Student: What is the target, and where does the binder sit?

Tutor: It is an EexN family lipoprotein from Flavobacteriales, possibly a single domain of it. The binder, a nanobody, covers a site of helices and loops that mixes acidic, aromatic and aliphatic side chains.

Student: The target sequence is: MKFKLFSIFALAIFATSSCSDPDAWDDEKKQVLIDKCDTEIYDCDCYVKTTVEAFPKAQDYNKTLENESANADAVEAYYQKLDGCMTE

The starting nanobody is: QVQLVESGGGLVQAGGSLRLSCVVSGSFSKYRVMGWYRQAPGKQRELVAAITTFGATRYVDSVKGRFTISKDNAKKTVYLQMNSLKPEDTADYFCNLANMRDLPDQVWGQGTQVTVSS

The predicted pose of the binder on its target:
């Protein structure tokens, strides 16, 4: 009764977590982003954070940017956010 | 497919000004950062200035306040206005387009020489 309510509520919260999502950004995929980042232009921690926030699934990052004309609004929003990562 | 043609270099007295132009031909919609780099003899190429498609800019400290990067989207042209030139600014200047997605997919121009005499 009480335990089942807490379990259901807790399970729903943990079930919506991406802990087991195979498309989640892991350290290897984040390292690929870091390797692409031009440290002369960007704060690369900011670049990675901004990219992961804009594309919670790594495959969506690639698919979206492979067809920028079909995804123009999302691509434009992403690059506008990246401008906030240019270091002075 | 994409080509960059720099112009506007030359010989100028210290304290003078030059404006570099970089005309882009071909399809360049995937490139999000446009920049000017320079290389003096025996030195590594270094960033001078960069501008994004949305107009954010970055400058190396040695040129801040003297150089201005800009673009004209209608003319597909990137500019570098260089004021208060110093002999230390003498270099080959290169235009660059970059795509931050694919380890940077870059296009370089052939360069234009800037020589600043004292």
């Amino acid at each position: 009764m009480k335990f089942k309510l807490f379990s259901i509520f807790a399970l729903a919260i943990f079930a919506t977590s991406s802990c087991s999502d195979p498309d989640a950004w892991d350290d290897e995929k984040k390292q690929v982003l870091i390797d692409k980042c031009d440290t002369e232009i960007y704060d690369c921690d900011c670049y990675v954070k901004t990219t992961v926030e804009a594309f919670p699934k790594a495959q969506d990052y690639n698919k979206t940017l492979e067809n920028e004309s079909a995804n123009a609004d999302a691509v434009e929003a992403y690059y506008q956010k990246l401008d906030g990562c240019m270091t002075e | 497919q994409v080509q960059l043609v720099e112009s506007g270099g030359g010989l100028v007295q210290a304290g003078g000004s030059l404006r570099l132009s970089c005309v882009v031909s071909g399809s360049f919609s995937k490139y999000r950062v446009m920049g000017w780099y320079r290389q003096a003899p025996g030195k590594q190429r270094e960033l001078v200035a960069a501008i994004t498609t949305f107009g954010a800019t970055r400058y190396v400290d040695s040129v801040k306040g003297r150089f201005t990067i800009s673009k004209d989207n209608a003319k597909k042209t990137v500019y570098l206005q260089m004021n208060s030139l110093k002999p230390e600014d003498t270099a080959d200047y290169f235009c660059n387009l970059a795509n931050m997605r694919d380890l940077p997919d870059q296009v370089w121009g052939q360069g234009t020489q800037v020589t600043v005499s004292s």

How should I read the results?

Tutor: All structures and binding outcomes here are computed estimates, and none has been measured. Numbering runs sequentially along each chain, without an antibody scheme. Every edit is on the binder, and each candidate is compared with the parent sequence, the best design so far.

Student: What does S29T+T57Q do? S29 in CDR1 has no steady contact, and T57 in CDR2 only grazes target M86 and E88.

Tutor: The prediction is essentially unchanged, so the parent sequence stays. T29 makes no lasting contact and Q57 brushes target M86. Both positions seem too peripheral for these polar swaps to matter.

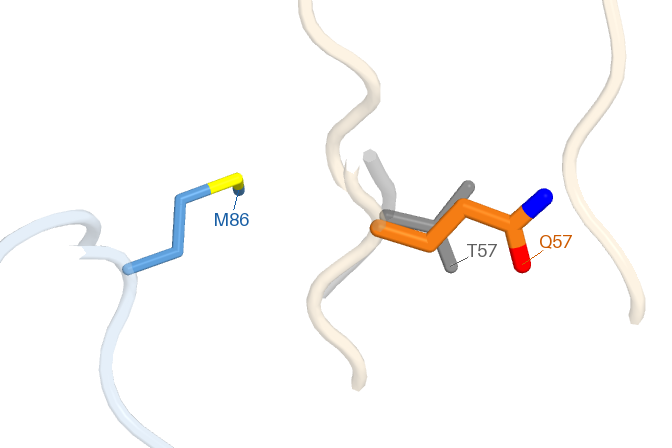
T57Q beside target M86, with the old side chain gray, the new one orange and target residues blue. The close-ups each come from a single predicted structure, whose polar contacts are dashed; the text goes by what most predictions agree on, which may be fewer bonds.

Student: And R58E? This CDR2 arginine lies against target E40, I41 and T87, hydrogen bonding to T87 and to the backbones of E40 and T87.

Tutor: It is predicted to bind far worse, and no reliable pose emerges. Glutamate cannot donate those hydrogen bonds, and its charge probably repels target E40 and E88.

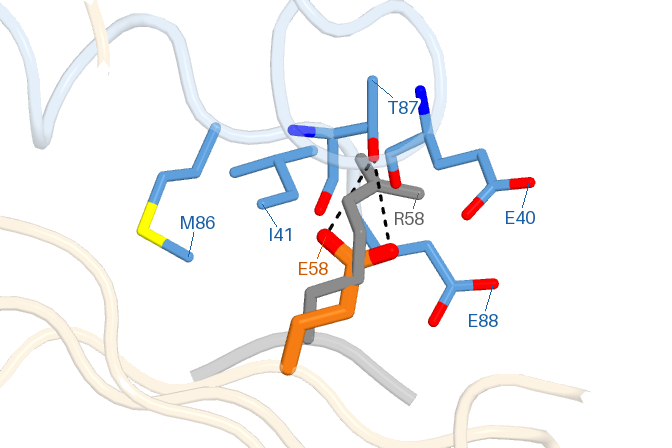
R58E with target E40, I41, T87 and E88.

Student: What about R58G+R101N? Besides R58, it changes R101 in CDR3, which touches target L65 and bonds through its backbone to target K36.

Tutor: The predicted effect is strongly negative, again without a dependable pose. Losing two positive charges near an acidic surface could be costly, but the edits cannot be judged separately.

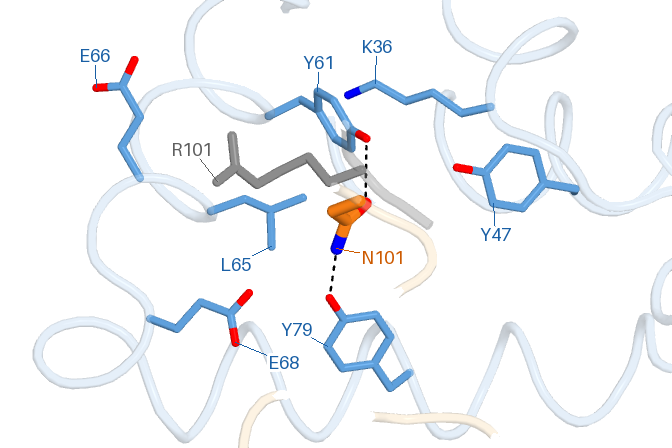
R101N with target K36, L65 and E68.

Student: How does S29L+F54R+R101Y fare? S29 is free, R101 meets target K36 and L65, and F54 in CDR2 rests on target E76, Y79 and Q80.

Tutor: It comes out behind in the prediction. Its placement is uncertain, so contacts cannot explain the drop or single out an edit.

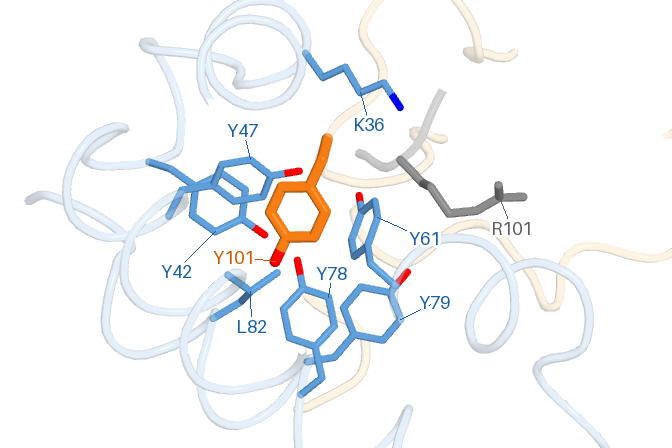
R101Y laid onto the parent's pose, near target K36, Y47, Y61 and Y79.

Student: What happens with L103F? The CDR3 leucine leans on target K36.

Tutor: The modelled interaction gets stronger, and this becomes the parent sequence. F103 touches target D38 and forms a backbone-to-backbone hydrogen bond with target K36. Binder R101 gives up its bond to K36 and gains one to target Y79. The benefit may come from the loop settling differently, more than from the ring itself.

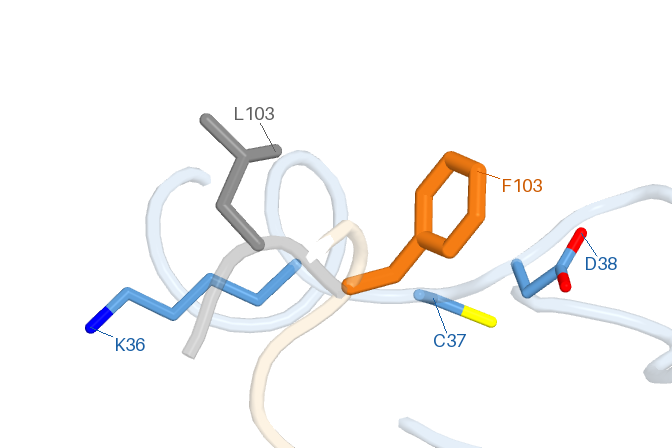
L103F with target K36, C37 and D38, the old binder laid onto the new pose.

Student: And F54L+M100A? F54 still covers target E76, Y79 and Q80, while M100 in CDR3 now packs against target Y42, Y79 and L82.

Tutor: This is predicted to stabilize the complex greatly, and both edits are carried forward. L54 keeps target Y79 and Q80. A100 touches target Y42, and its backbone bonds to target Y47. Salt bridges from binder R101 to target E68 and binder D102 to target K36 disappear. Smaller side chains may let the loops seat more comfortably, though neither edit can take the credit alone.

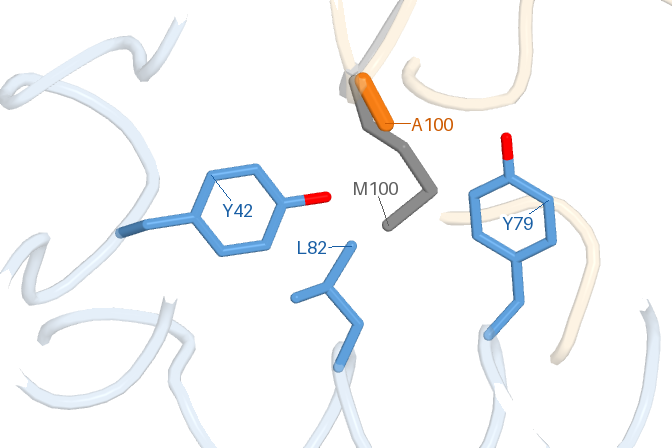
M100A with target Y42, Y79 and L82.

Student: What of R101I+F103W? R101 now packs against target Y61, L65 and Y79, bonding to both tyrosines and the L65 backbone. F103 meets target K36 and D38.

Tutor: The candidate is predicted to bind worse. W103 keeps the backbone bond to target K36, and I101 nestles among target Y47, L65, Y78 and Y79. However, isoleucine's side chain cannot hydrogen bond, and binder A100 loses its bond to target Y47. The added packing probably fails to repay those losses.

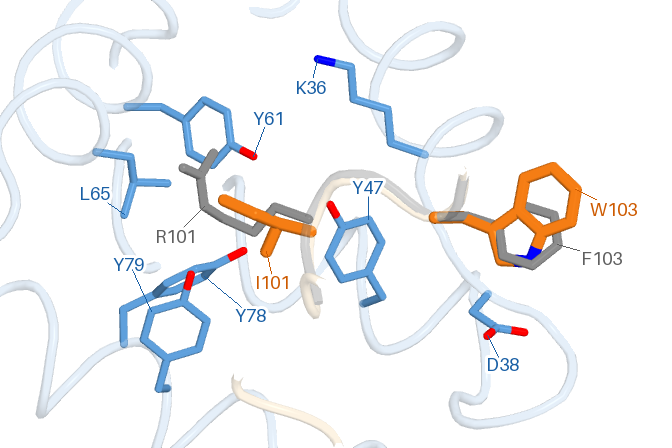
R101I+F103W with target K36, D38, Y61, L65 and Y79.

Student: How about A100M+R101H? A100 contacts target Y42 and Y47, and R101 holds target Y61, L65 and Y79.

Tutor: The modelled interaction gets weaker. H101 bonds to target Y47, Y61 and Y79, but M100 lacks alanine's backbone bond to Y47, and binder R32 loses a salt bridge to target E76. Renewed bulk at 100 or reduced charge at 101 could be responsible.

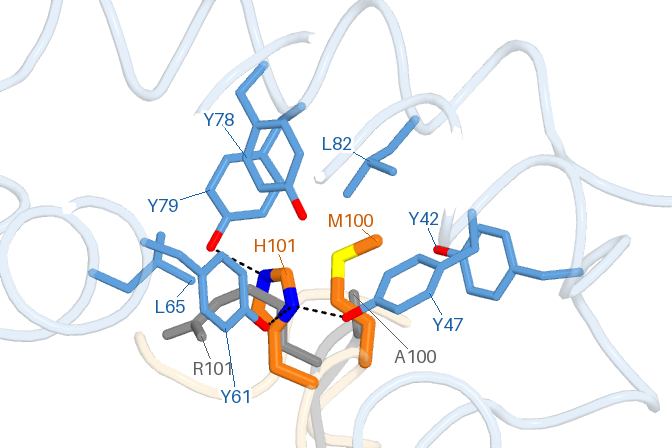
A100M+R101H with target Y42, Y47, Y61 and Y79.

Student: What does F28I+R32K+R58T give? In CDR1, F28 has no steady partner, while R32 forms salt bridges with target E68 and E76 and rests on Y79. R58 meets target E40, I41 and T87.

Tutor: It falls far behind in the prediction, with no trustworthy pose. Lysine keeps the charge but lacks arginine's flat, branched bonding group. That might matter, although any of these edits could be at fault.

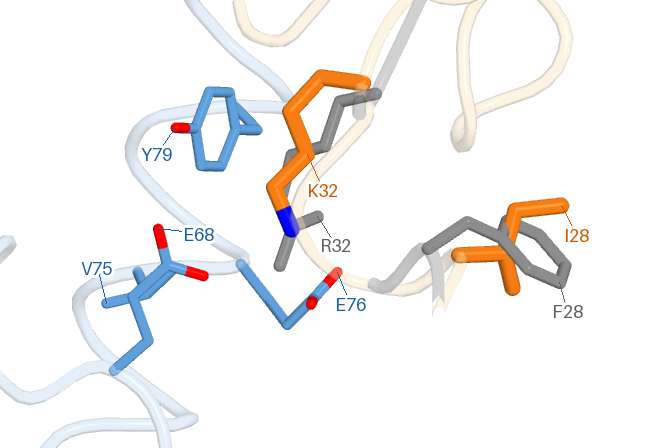
F28I+R32K laid onto the parent's pose, with target E68, E76 and Y79.

Student: And R58Q+A100Q? R58 bonds to the target E40 backbone and touches I41 and T87, while A100 meets target Y42 and Y47.

Tutor: The predicted effect is negative. Q58 keeps those contacts and adds bonds to target T87, and Q100 bonds to target Y42. Binder R32 loses target E76, but otherwise the contacts explain little. Extra hydrogen bonds need not help, since polar groups must shed water to form them.

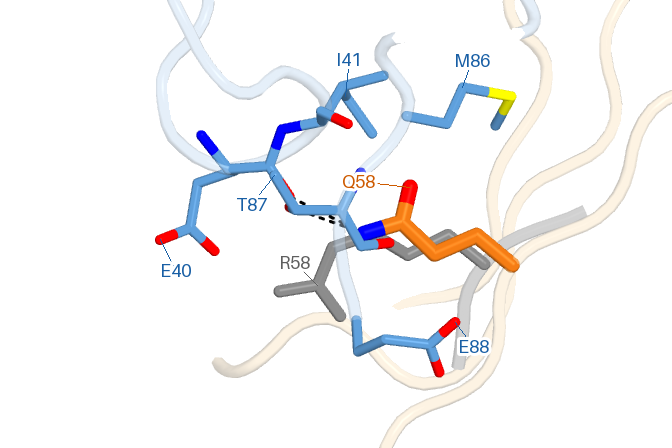
R58Q with target E40, I41 and T87.

Student: What about R32K+R58T+P104N? R32 pairs with target E68 and E76, R58 meets target E40, I41 and T87, and P104 in CDR3 has no steady contact.

Tutor: It is predicted to destabilize the complex severely, leaving no convincing pose. It shares R32K and R58T with an earlier large drop, so suspicion falls on either or both.

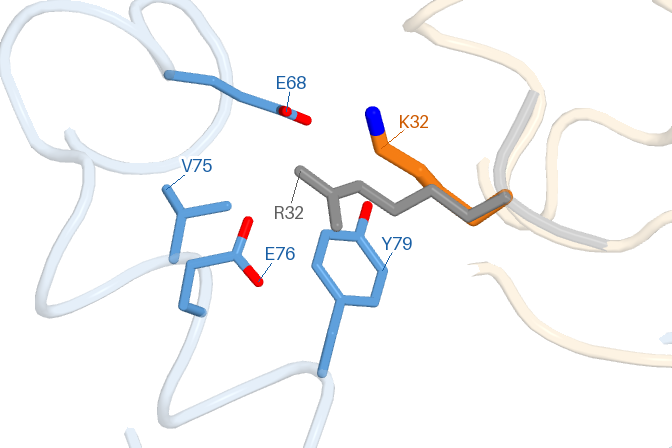
R32K laid onto the parent's pose, with target E68, E76 and Y79.

Student: And F28I+R58T+P104N? Of those old residues, only R58 holds the target steadily, at E40, I41 and T87.

Tutor: This comes out ahead in the prediction and becomes the parent sequence. T58 packs against target M86 and bonds to the side chain and backbone of target T87, while binder L47 gains a backbone bond to target E40. I28 stays free, and N104 skims target D35 and K36. Threonine's hydroxyl and methyl seem to suit this spot, though the gain belongs to the whole set. Both earlier R58T candidates carried R32K, making that edit their likely problem.

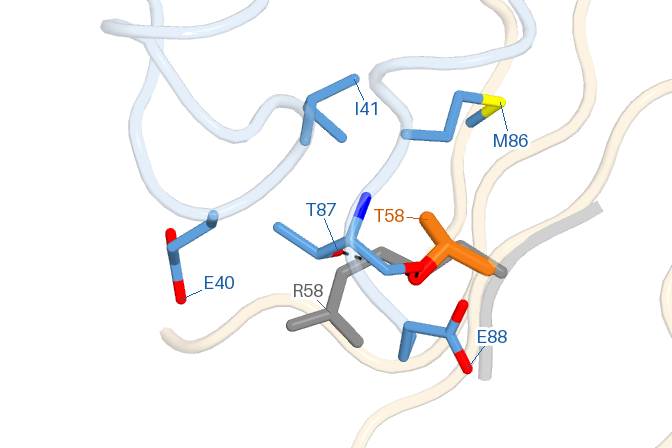
R58T with target E40, M86 and T87.

Student: What does R101T+D102T do? R101 now bonds to target Y61 and N62 and touches L65, and D102 lies against target K36.

Tutor: The modelled interaction gets much weaker. T101 packs against target L65, Y78 and Y79 without those bonds, T102 loses steady contact, and binder F103 loses its backbone bond to K36. Threonine probably lacks the reach needed at 101 and the charge that suits lysine at 102.

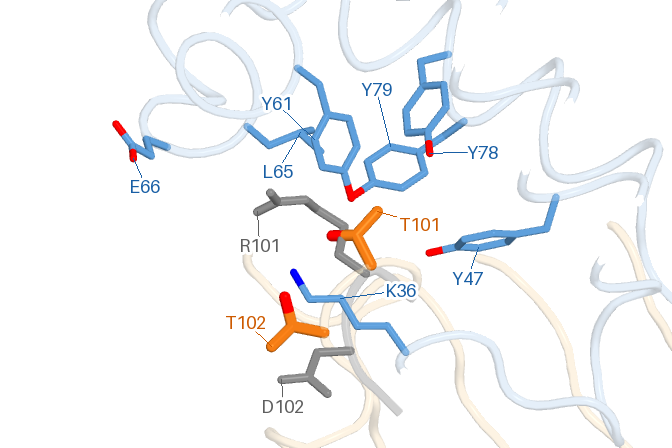
R101T+D102T with target K36, Y61, L65 and Y79.

Student: What about R32L alone? R32 has a salt bridge with target E68 and rests on target Y79.

Tutor: It is predicted to bind much worse. Leucine still touches Y79 but cannot pair with E68. Binder R101 takes over that salt bridge and loses its bond to target Y61. Packing at 32 appears insufficient, and the R32K candidates hint that charge alone is too.

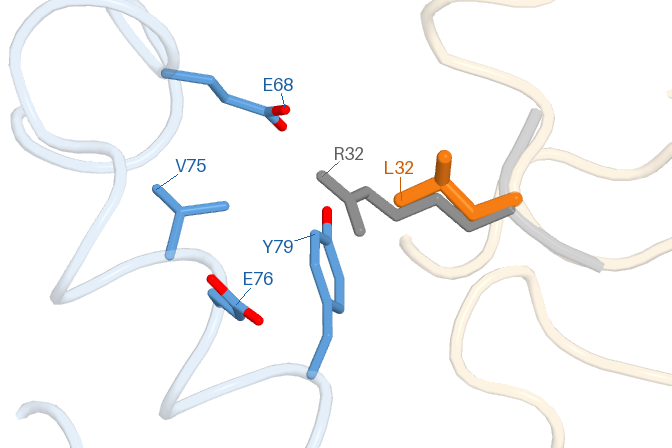
R32L with target E68, E76 and Y79.

Student: And A56V+Y59N+D102E? In CDR2, A56 touches target D83 and Y59 grazes target E88. D102 lies against target K36.

Tutor: A large negative effect is predicted. V56 adds target M86, N59 still grazes E88, and E102 hardly meets K36. Binder L47 loses its bond to target E40, and binder R101 its bond to target N62. Small changes in shape may shift the whole fit, but the cause is unresolved.

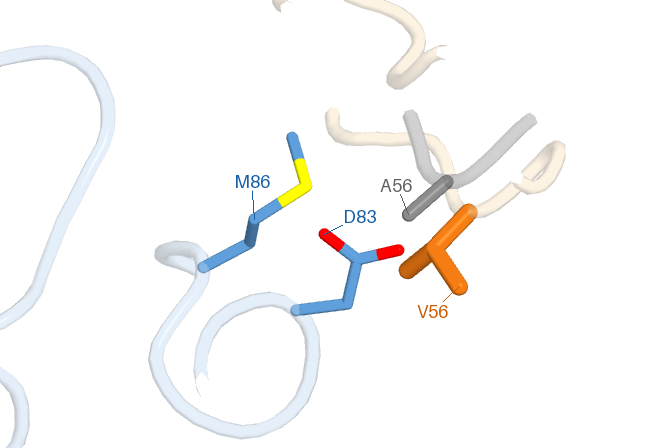
A56V with target D83 and M86.

Student: How does F103G fare? F103 packs against target K36, C37, D38, I41 and Y42, and bonds to K36 backbone to backbone.

Tutor: The prediction stays about level, and the parent sequence is kept. Glycine loses the packing yet retains the backbone bond. That suggests the main chain matters more here than the ring.

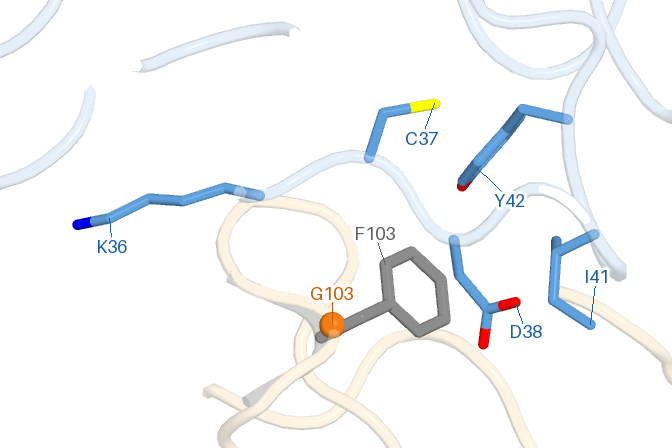
F103G with target K36, D38, I41 and Y42.

Student: And T52P? This CDR2 threonine bonds to target D83 and packs against D83 and M86.

Tutor: It lands far behind in the prediction, with no settled pose. Proline removes the hydroxyl and constrains the backbone, so it may both break the bond and distort CDR2.

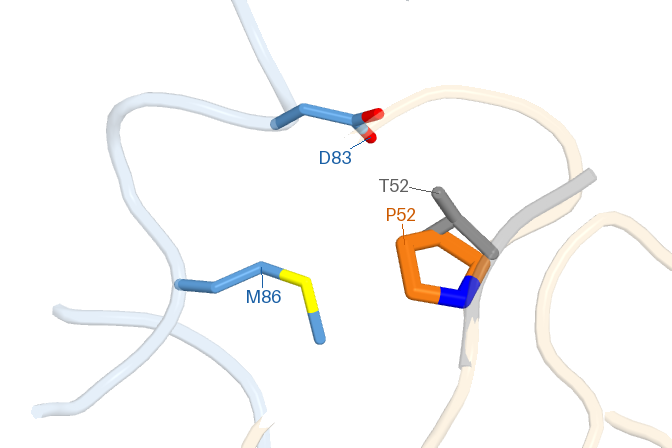
T52P laid onto the parent's pose, with target D83 and M86.

Student: Which design is best overall?

Tutor: The one carrying F28I+F54L+R58T+M100A+L103F+P104N, which has a confidently modelled interface and is predicted to bind far better than the start.

Its sequence is: QVQLVESGGGLVQAGGSLRLSCVVSGSISKYRVMGWYRQAPGKQRELVAAITTLGATTYVDSVKGRFTISKDNAKKTVYLQMNSLKPEDTADYFCNLANARDFNDQVWGQGTQVTVSS

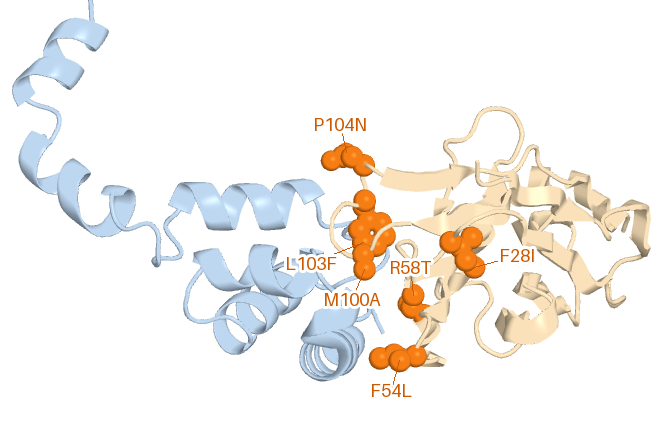
The final complex, with the target pale blue, the binder pale orange and side chains that differ from the start as orange spheres.

Student: So what does this target want from a binder?

Tutor: The predictions favor arginine at binder position 32 for target E68 and Y79, and threonine at 52 for target D83. They favor a long hydrogen bond donor at 101 for target Y61 and N62, and aspartate at 102 beside target K36, although those positions changed only in combinations.

Also on evidence from combined edits, they favor leucine at 54 against target Y79 and Q80, threonine at 58 for target M86 and T87, and a small residue at 100, whose backbone bonds to target Y47. At 103, the backbone bond to target K36 seems to count more than side chain size. Binder V33 and L47 cover target I41, but were never varied.

The predictions argue against glutamate at 58, proline at 52, leucine or probably lysine at 32, and giving up polar anchors for extra packing.